# Nanobody variants against a fatty-acyl-CoA synthase

The target was a fatty-acyl-CoA synthase from the Terrabacteria group.

Target sequence: MIITGGENVYSPEVERVLAEHPDVADVAVIGVPDDRWGESVKAVVQPVDGHSLDPDDLVAYARRRLAGYKVPRSIDVVAEMPRNATGKILKKVLRHPYWPDRAI

Starting nanobody: QVQLVESGGGLVQPGGSLRLSCAASGFNPATLIVMRMGWFRQAPGQGLEAVAAILIIVPGTYYADSVKGRFTISRDNSKNTLYLQMNSLRAEDTAVYYCAAKVFDIDEEDKPTTYWGQGTLVTVSS

The two are predicted to dock like this:
Amino acid sequence: MIITGGENVYSPEVERVLAEHPDVADVAVIGVPDDRWGESVKAVVQPVDGHSLDPDDLVAYARRRLAGYKVPRSIDVVAEMPRNATGKILKKVLRHPYWPDRAI
Amino acid sequence: QVQLVESGGGLVQPGGSLRLSCAASGFNPATLIVMRMGWFRQAPGQGLEAVAAILIIVPGTYYADSVKGRFTISRDNSKNTLYLQMNSLRAEDTAVYYCAAKVFDIDEEDKPTTYWGQGTLVTVSS
Repeated sequence: MIITGGENVYSPEVERVLAEHPDVADVAVIGVPDDRWGESVKAVVQPVDGHSLDPDDLVAYARRRLAGYKVPRSIDVVAEMPRNATGKILKKVLRHPYWPDRAI
Repeated sequence: QVQLVESGGGLVQPGGSLRLSCAASGFNPATLIVMRMGWFRQAPGQGLEAVAAILIIVPGTYYADSVKGRFTISRDNSKNTLYLQMNSLRAEDTAVYYCAAKVFDIDEEDKPTTYWGQGTLVTVSS
């Protein structure tokens, strides 16, 4: 659960909406630190092979389908999602660059 | 066994350029995820300073303020090689430069591990 501006955002709801986008092969929604909001919503997306993915188009897509505070404030595009042996996306790996240990 | 081997250090005049390389080997992609790679340096009598880093899974780079605009970090995925292009070198860039990789073990979920190379000496002197 992500808390942004005091509002609760459940990542599976946002993930389900974004996963329906025709250029999105896979998506993970995480919270990242934000000085103004406490947390902000970030989507990490893997495009369908051979497709390009415009982050602004994906945000516009989400804005038409989600309440405004649930819309990702940032999008990262990745070539391949990190997964464990059972195929589950490793959100720990995706969050690591953004949370408290910012030493390189 | 994971190994990082730096090369490309040497003696150069102020204003000159060097390209450092870091060859990475021994990663088992079935169990290890490289999260980021970077360059650190240690000048004589100084602590370790982070110079530049590149994120592997998500996009992103970092540079110390002292090197921004002069140094460029890059990576060749096909060769498992990290580079640091150092331009407009100054005397204060003199240091041993270390390659580092922060690695997540899929089977050990609490803490990433940092692997270090042995270092390569860069001397900037007239």

Nothing was measured experimentally; all structures and binding outcomes here were computed.

1. M35L/I57G/V58Y was made on the starting design, the first parent. In CDR1, M35 had packed against target V93 and H96; in CDR2, I57 had met target P82 and V58 target D76. The modelled interaction became much weaker. No reliable pose emerged, and the effect of removing the side chain at 57 could not be separated from the other mutations.

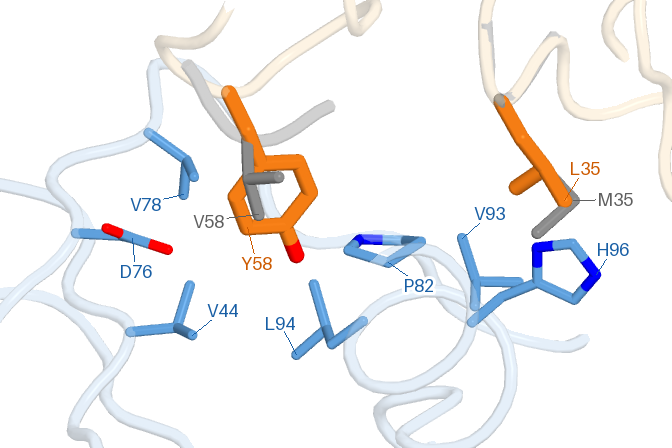
V58Y and M35L laid onto the parent's pose, with old side chains gray, new ones orange, and target residues including D76, V93 and H96 blue. The close-ups each come from a single predicted structure, whose polar contacts are dashed; a bond that most other predictions lack is treated as absent in the text.

2. I33L/Y62R/F104S altered each CDR. Binder I33 had rested on target P82 and V93, Y62 had lacked a steady partner, and F104 had covered target L90, K92 and V93. The variant badly underperformed the parent in silico and could not be placed confidently. Losing the aromatic ring was a plausible but unisolated cause.

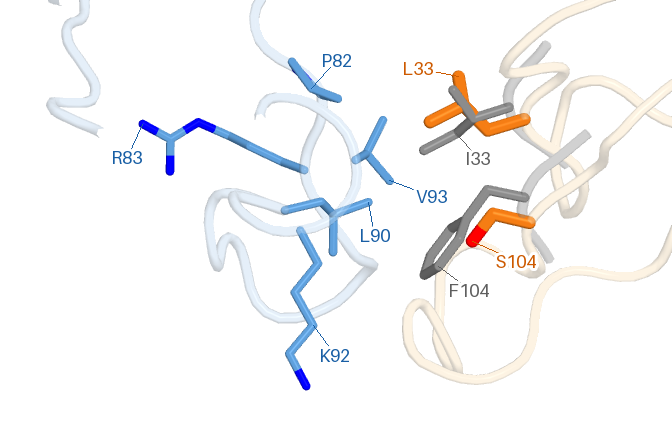
I33L and F104S with target P82, L90, K92 and V93.

3. I57L/E109Y replaced the CDR2 isoleucine lying against target P82 and a CDR3 glutamate whose backbone hydrogen-bonded to target K92. The modelled interaction weakened sharply. With the pose uncertain, no contacts could show whether the altered branching or the exchange of an acid for a ring mattered more.

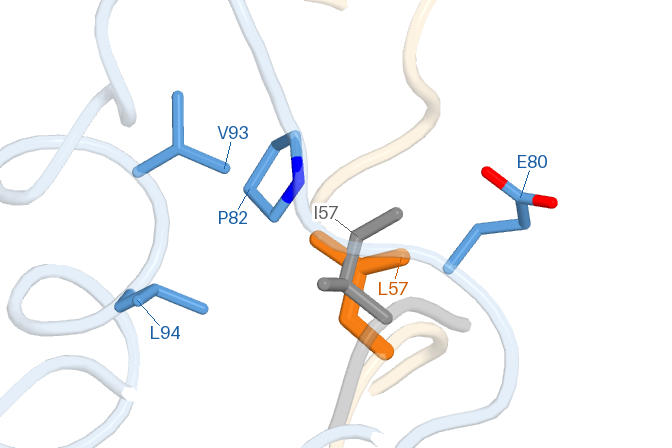
I57L with target E80, P82, V93 and L94.

4. V58L/F104D enlarged the CDR2 valine beside target D76 and replaced the CDR3 ring on target L90, K92 and V93. This pair heavily underperformed in silico, leaving no dependable pose. Both variants with a small polar residue at binder 104 had fared poorly, suggesting a need for nonpolar bulk, though each carried other mutations.

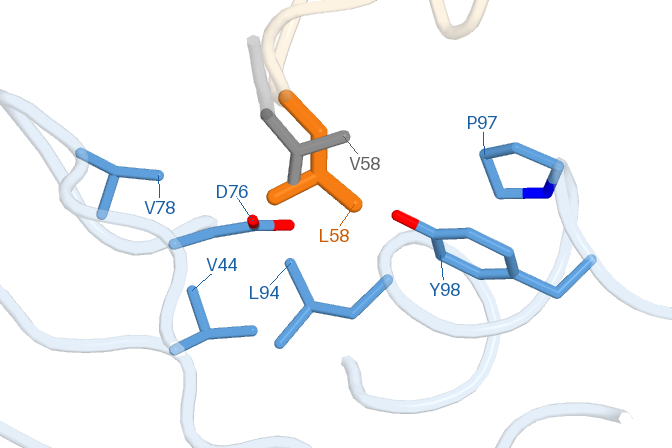
V58L with target D76, V78, L94 and Y98.

5. I33R alone put a long, charged side chain where the CDR1 isoleucine had contacted target P82 and V93. The modelled interaction got weaker. The arginine's placement was unresolved, but proline and valine offer nonpolar surfaces that would probably compensate poorly for stripping water from a charge.

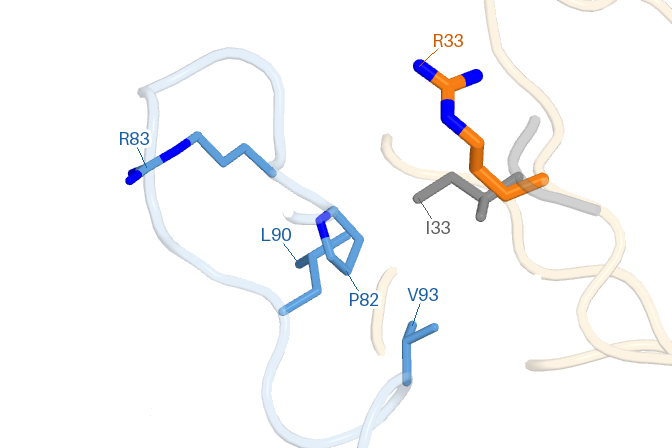
I33R with target P82, R83, L90 and V93.

6. M35L/P59I/E109D changed the CDR1 methionine on target V93 and H96, the CDR2 proline on target D76, and the CDR3 glutamate whose backbone bonded to target K92. The variant underperformed in silico. Its geometry was too uncertain to explain why, and M35L had again appeared only alongside other mutations.

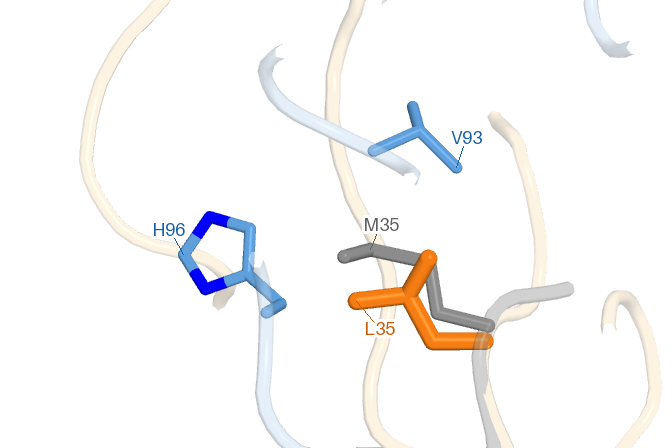
M35L with target V93 and H96.

7. A53I/I106W added bulk in CDR2, where A53 had grazed target I104, and in CDR3, where I106 had leaned on target N84. A much weaker modelled interaction resulted, with no trustworthy pose. Crowding was conceivable, but could not be assigned to either mutation.

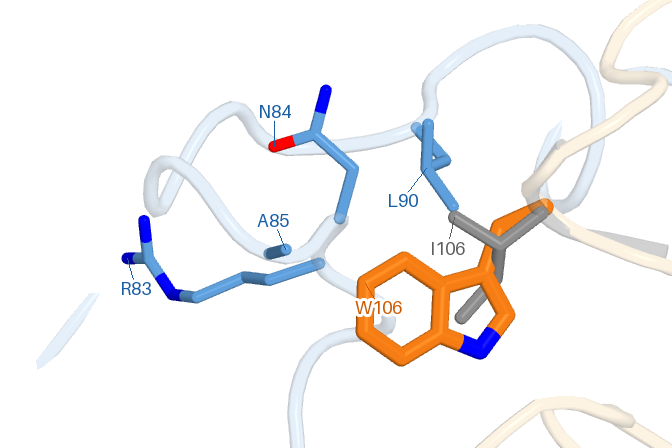
I106W with target R83, N84, A85 and L90.

8. V58R placed a positive charge in CDR2, where valine had packed against the acidic target D76. It underperformed the parent in silico, so the starting design still stood. No convincing pose supported a salt bridge; nearby nonpolar target residues such as V78 and L94 may have suited valine better.

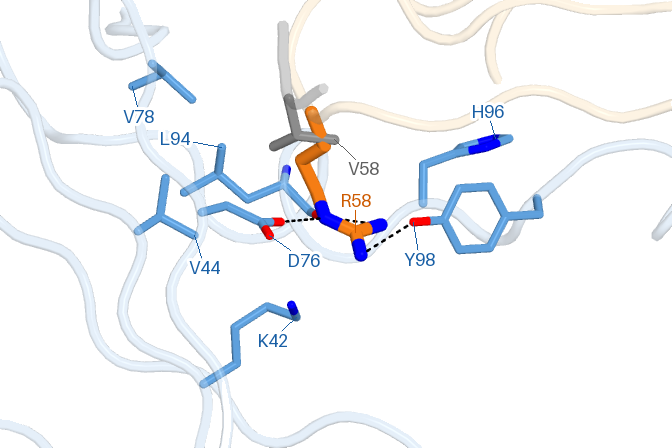
V58R with target K42, D76, V78, L94 and Y98.

9. R36A/K102E removed positive charges from CDR1 and CDR3. Binder R36 had hydrogen-bonded to target H96 and the A103 backbone and packed against I104, while binder K102 had only brushed target H96, D101, A103 and I104. The modelled interaction got stronger, and this variant became the parent. E102 took over the arginine's hydrogen-bond partners and packed against target H96, A103 and I104, while A36 still touched I104. Binder I57 gained target V93, although I33 lost target P82 and P59 lost target D76. An acid probably suited this segment, which includes target R102, better than neighbouring positive charges had, but neither mutation was tested alone.

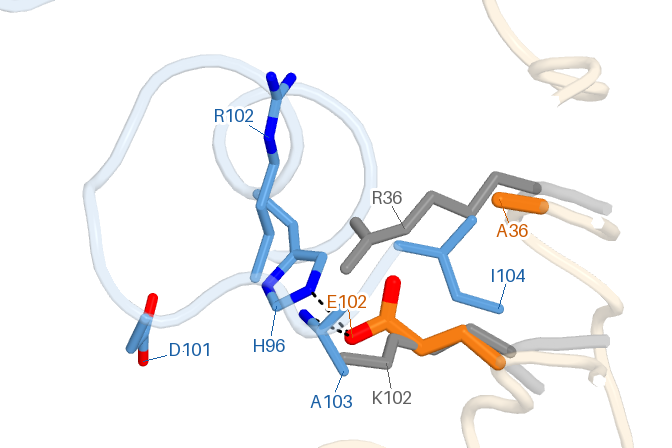
K102E and R36A with target H96, D101, R102, A103 and I104.

10. E102D shortened the CDR3 acid that had bonded to target H96 and the A103 backbone. The variant outperformed its parent in silico and was carried forward. D102 kept the H96 bond, packed against target H96 and I104, and switched its backbone partner to I104. Binder T114 also gained contact with target A103. Since the charge was unchanged, the benefit likely came from a better-positioned, less flexible carboxylate.

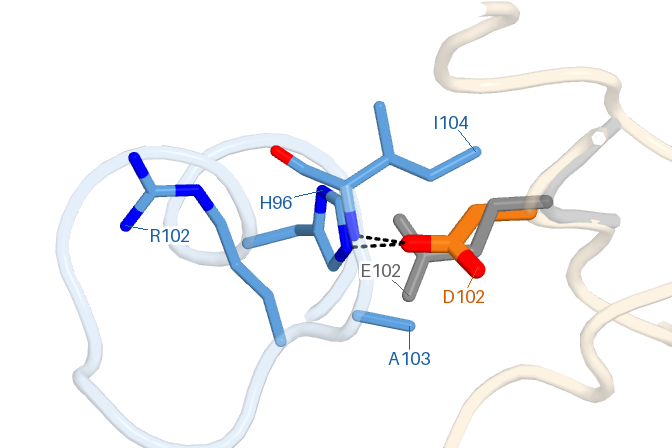
E102D with target H96, R102, A103 and I104.

11. A53V/A101Y enlarged alanines in CDR2 and CDR3, each of which had lightly touched target I104. The modelled interaction weakened. V53 had no persistent target contact and Y101 still only skimmed I104, although binder V58 picked up target V78. The added volume apparently supplied little useful packing.

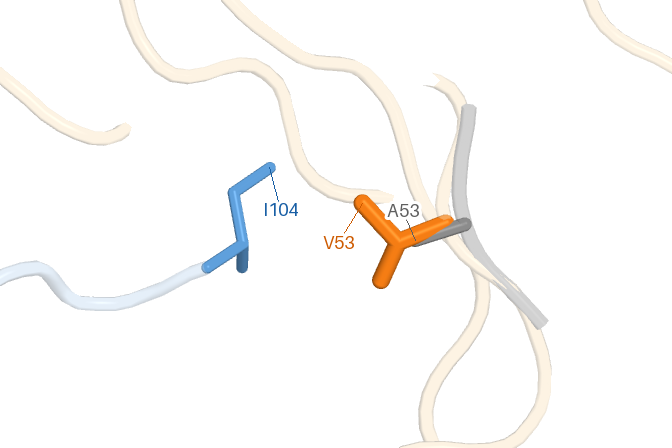
A53V with target I104.

12. A36I/M37I/A53I introduced isoleucines into CDR1 and CDR2. Binder A36 had packed against target I104, which M37 and A53 had scarcely reached. The modelled interaction strengthened, making this the new parent. I36 spanned target H96, P97, R102 and I104, whereas I37 had no steady contact and I53 remained marginal. Binder V58 gained target Y98, P59 regained target D76, and D102 added a bond to the target A103 backbone; I106 lost target L90 and T114 lost target A103. Broader nonpolar packing at 36 was an attractive explanation, but the gain belonged to the combination.

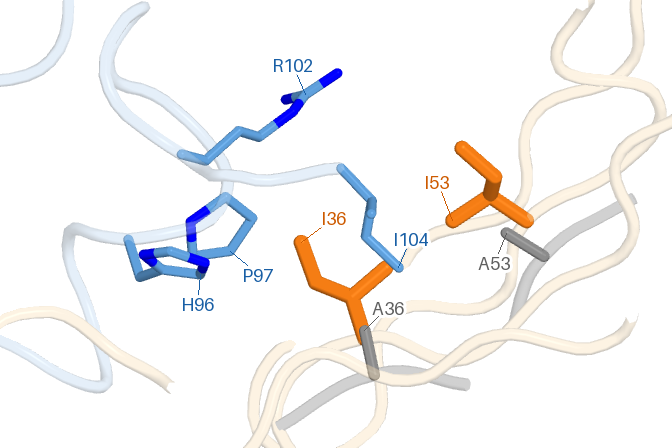
A36I and A53I with target H96, P97, R102 and I104.

13. I53V trimmed a carbon from the CDR2 residue at the fringe of target I104. In silico, the variant underperformed. V53 made no steady target contact, and binder P59 lost target D76. Isoleucine may have supported the loop's shape from within, a reading compatible with valine's showing in variant 11. Its presence in variant 7, alongside I106W and on a different parent, had not been enough.

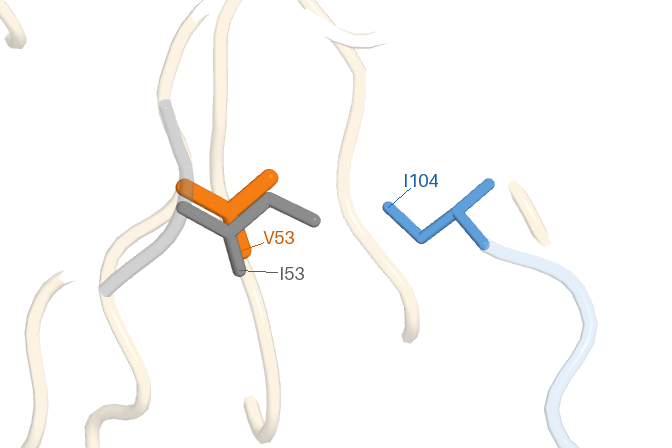
I53V with target I104.

14. L55N exchanged the CDR2 leucine resting on target P97 for a polar residue of similar size. The modelled interaction became far weaker. N55 still met P97, but binder I36 lost target H96, and V58 lost target L94 and Y98. An amide was probably a poor match for the nonpolar proline ring, loosening the surrounding packing.

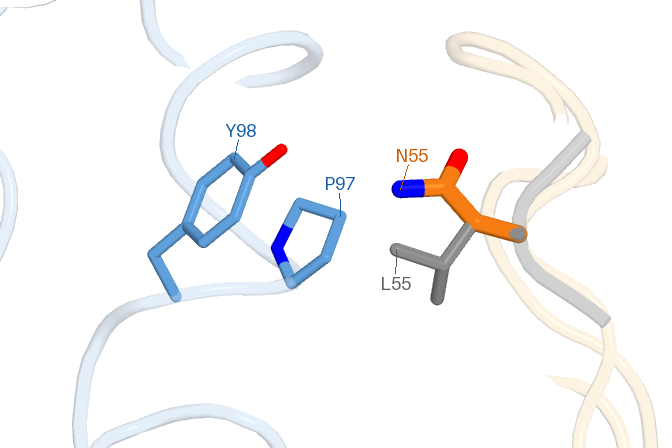
L55N with target P97 and Y98.

15. E109L removed the charge from the CDR3 residue whose backbone bonded to target K92. It underperformed the parent in silico by a wide margin. L109 preserved that bond and added packing against target L90, while binder F104 gained target H96. In CDR2, V58 traded target L94 and Y98 for V78, and P59 lost target D76. Glutamate may have provided attraction to the lysine-rich stretch around K92. Its length might also have mattered, although the other mutations accompanying aspartate in variant 6 left that open.

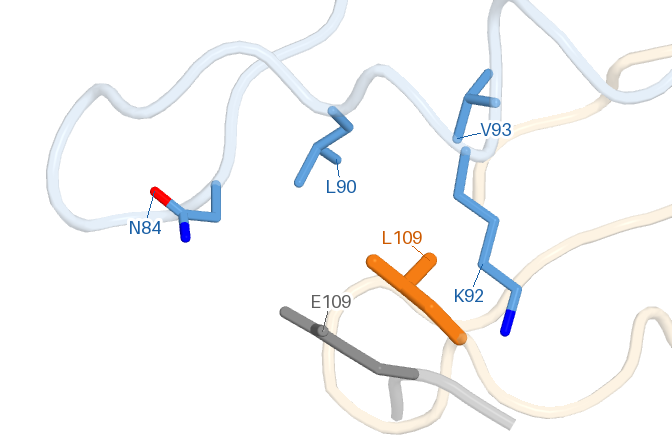
E109L with target N84, L90, K92 and V93.

16. I36M/F104E replaced the CDR1 isoleucine contacting target H96, P97, R102 and I104, and the CDR3 phenylalanine covering target L90, K92 and V93. The modelled interaction weakened greatly, and no reliable pose remained. This matched the earlier polar replacements of F104, though the more flexible methionine could also have contributed.

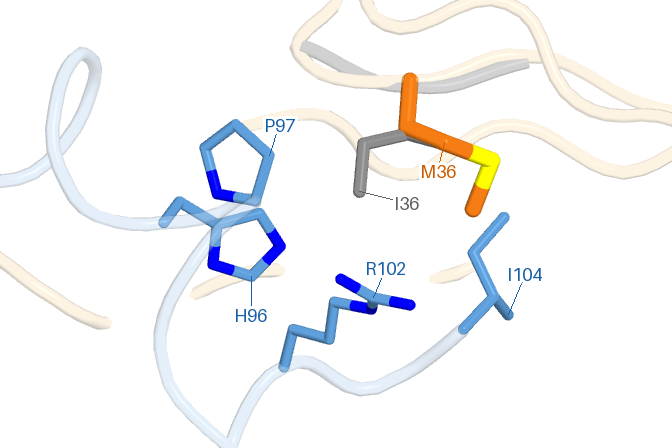
I36M laid onto the parent's pose, with target H96, P97, R102 and I104.

The best design overall was variant 12, which carried R36I/M37I/A53I/K102D relative to the start. It far outperformed the starting nanobody in silico and had a confidently predicted interface.

Final sequence: QVQLVESGGGLVQPGGSLRLSCAASGFNPATLIVMIIGWFRQAPGQGLEAVAIILIIVPGTYYADSVKGRFTISRDNSKNTLYLQMNSLRAEDTAVYYCAADVFDIDEEDKPTTYWGQGTLVTVSS

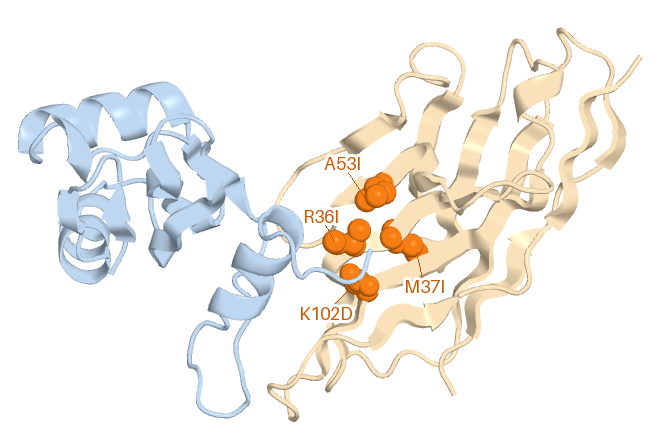
The whole final complex, with the target pale blue, the binder pale orange, and side chains differing from the start as orange spheres.

For this target, the predictions favored broad nonpolar packing combined with well-placed acids. Binder I33, M35, I57 and F104 gathered around target V93, while I36 and L55 covered target P97. V58 and P59 met target D76, with V58 extending to L94 and Y98, and framework F40 and W116 packed against target I104. At binder 102, aspartate was preferred to glutamate and hydrogen-bonded to target H96 and the backbone of A103 and I104. Glutamate was favored at 109, beside target K92, and isoleucine over valine at 53 despite little direct contact.

The predictions disfavored arginine at binder 33 or 58, asparagine at 55 and leucine at 109. Less directly, because the evidence came from combined mutations, they argued against polar replacements for F104 and against keeping positive charges at both 36 and 102.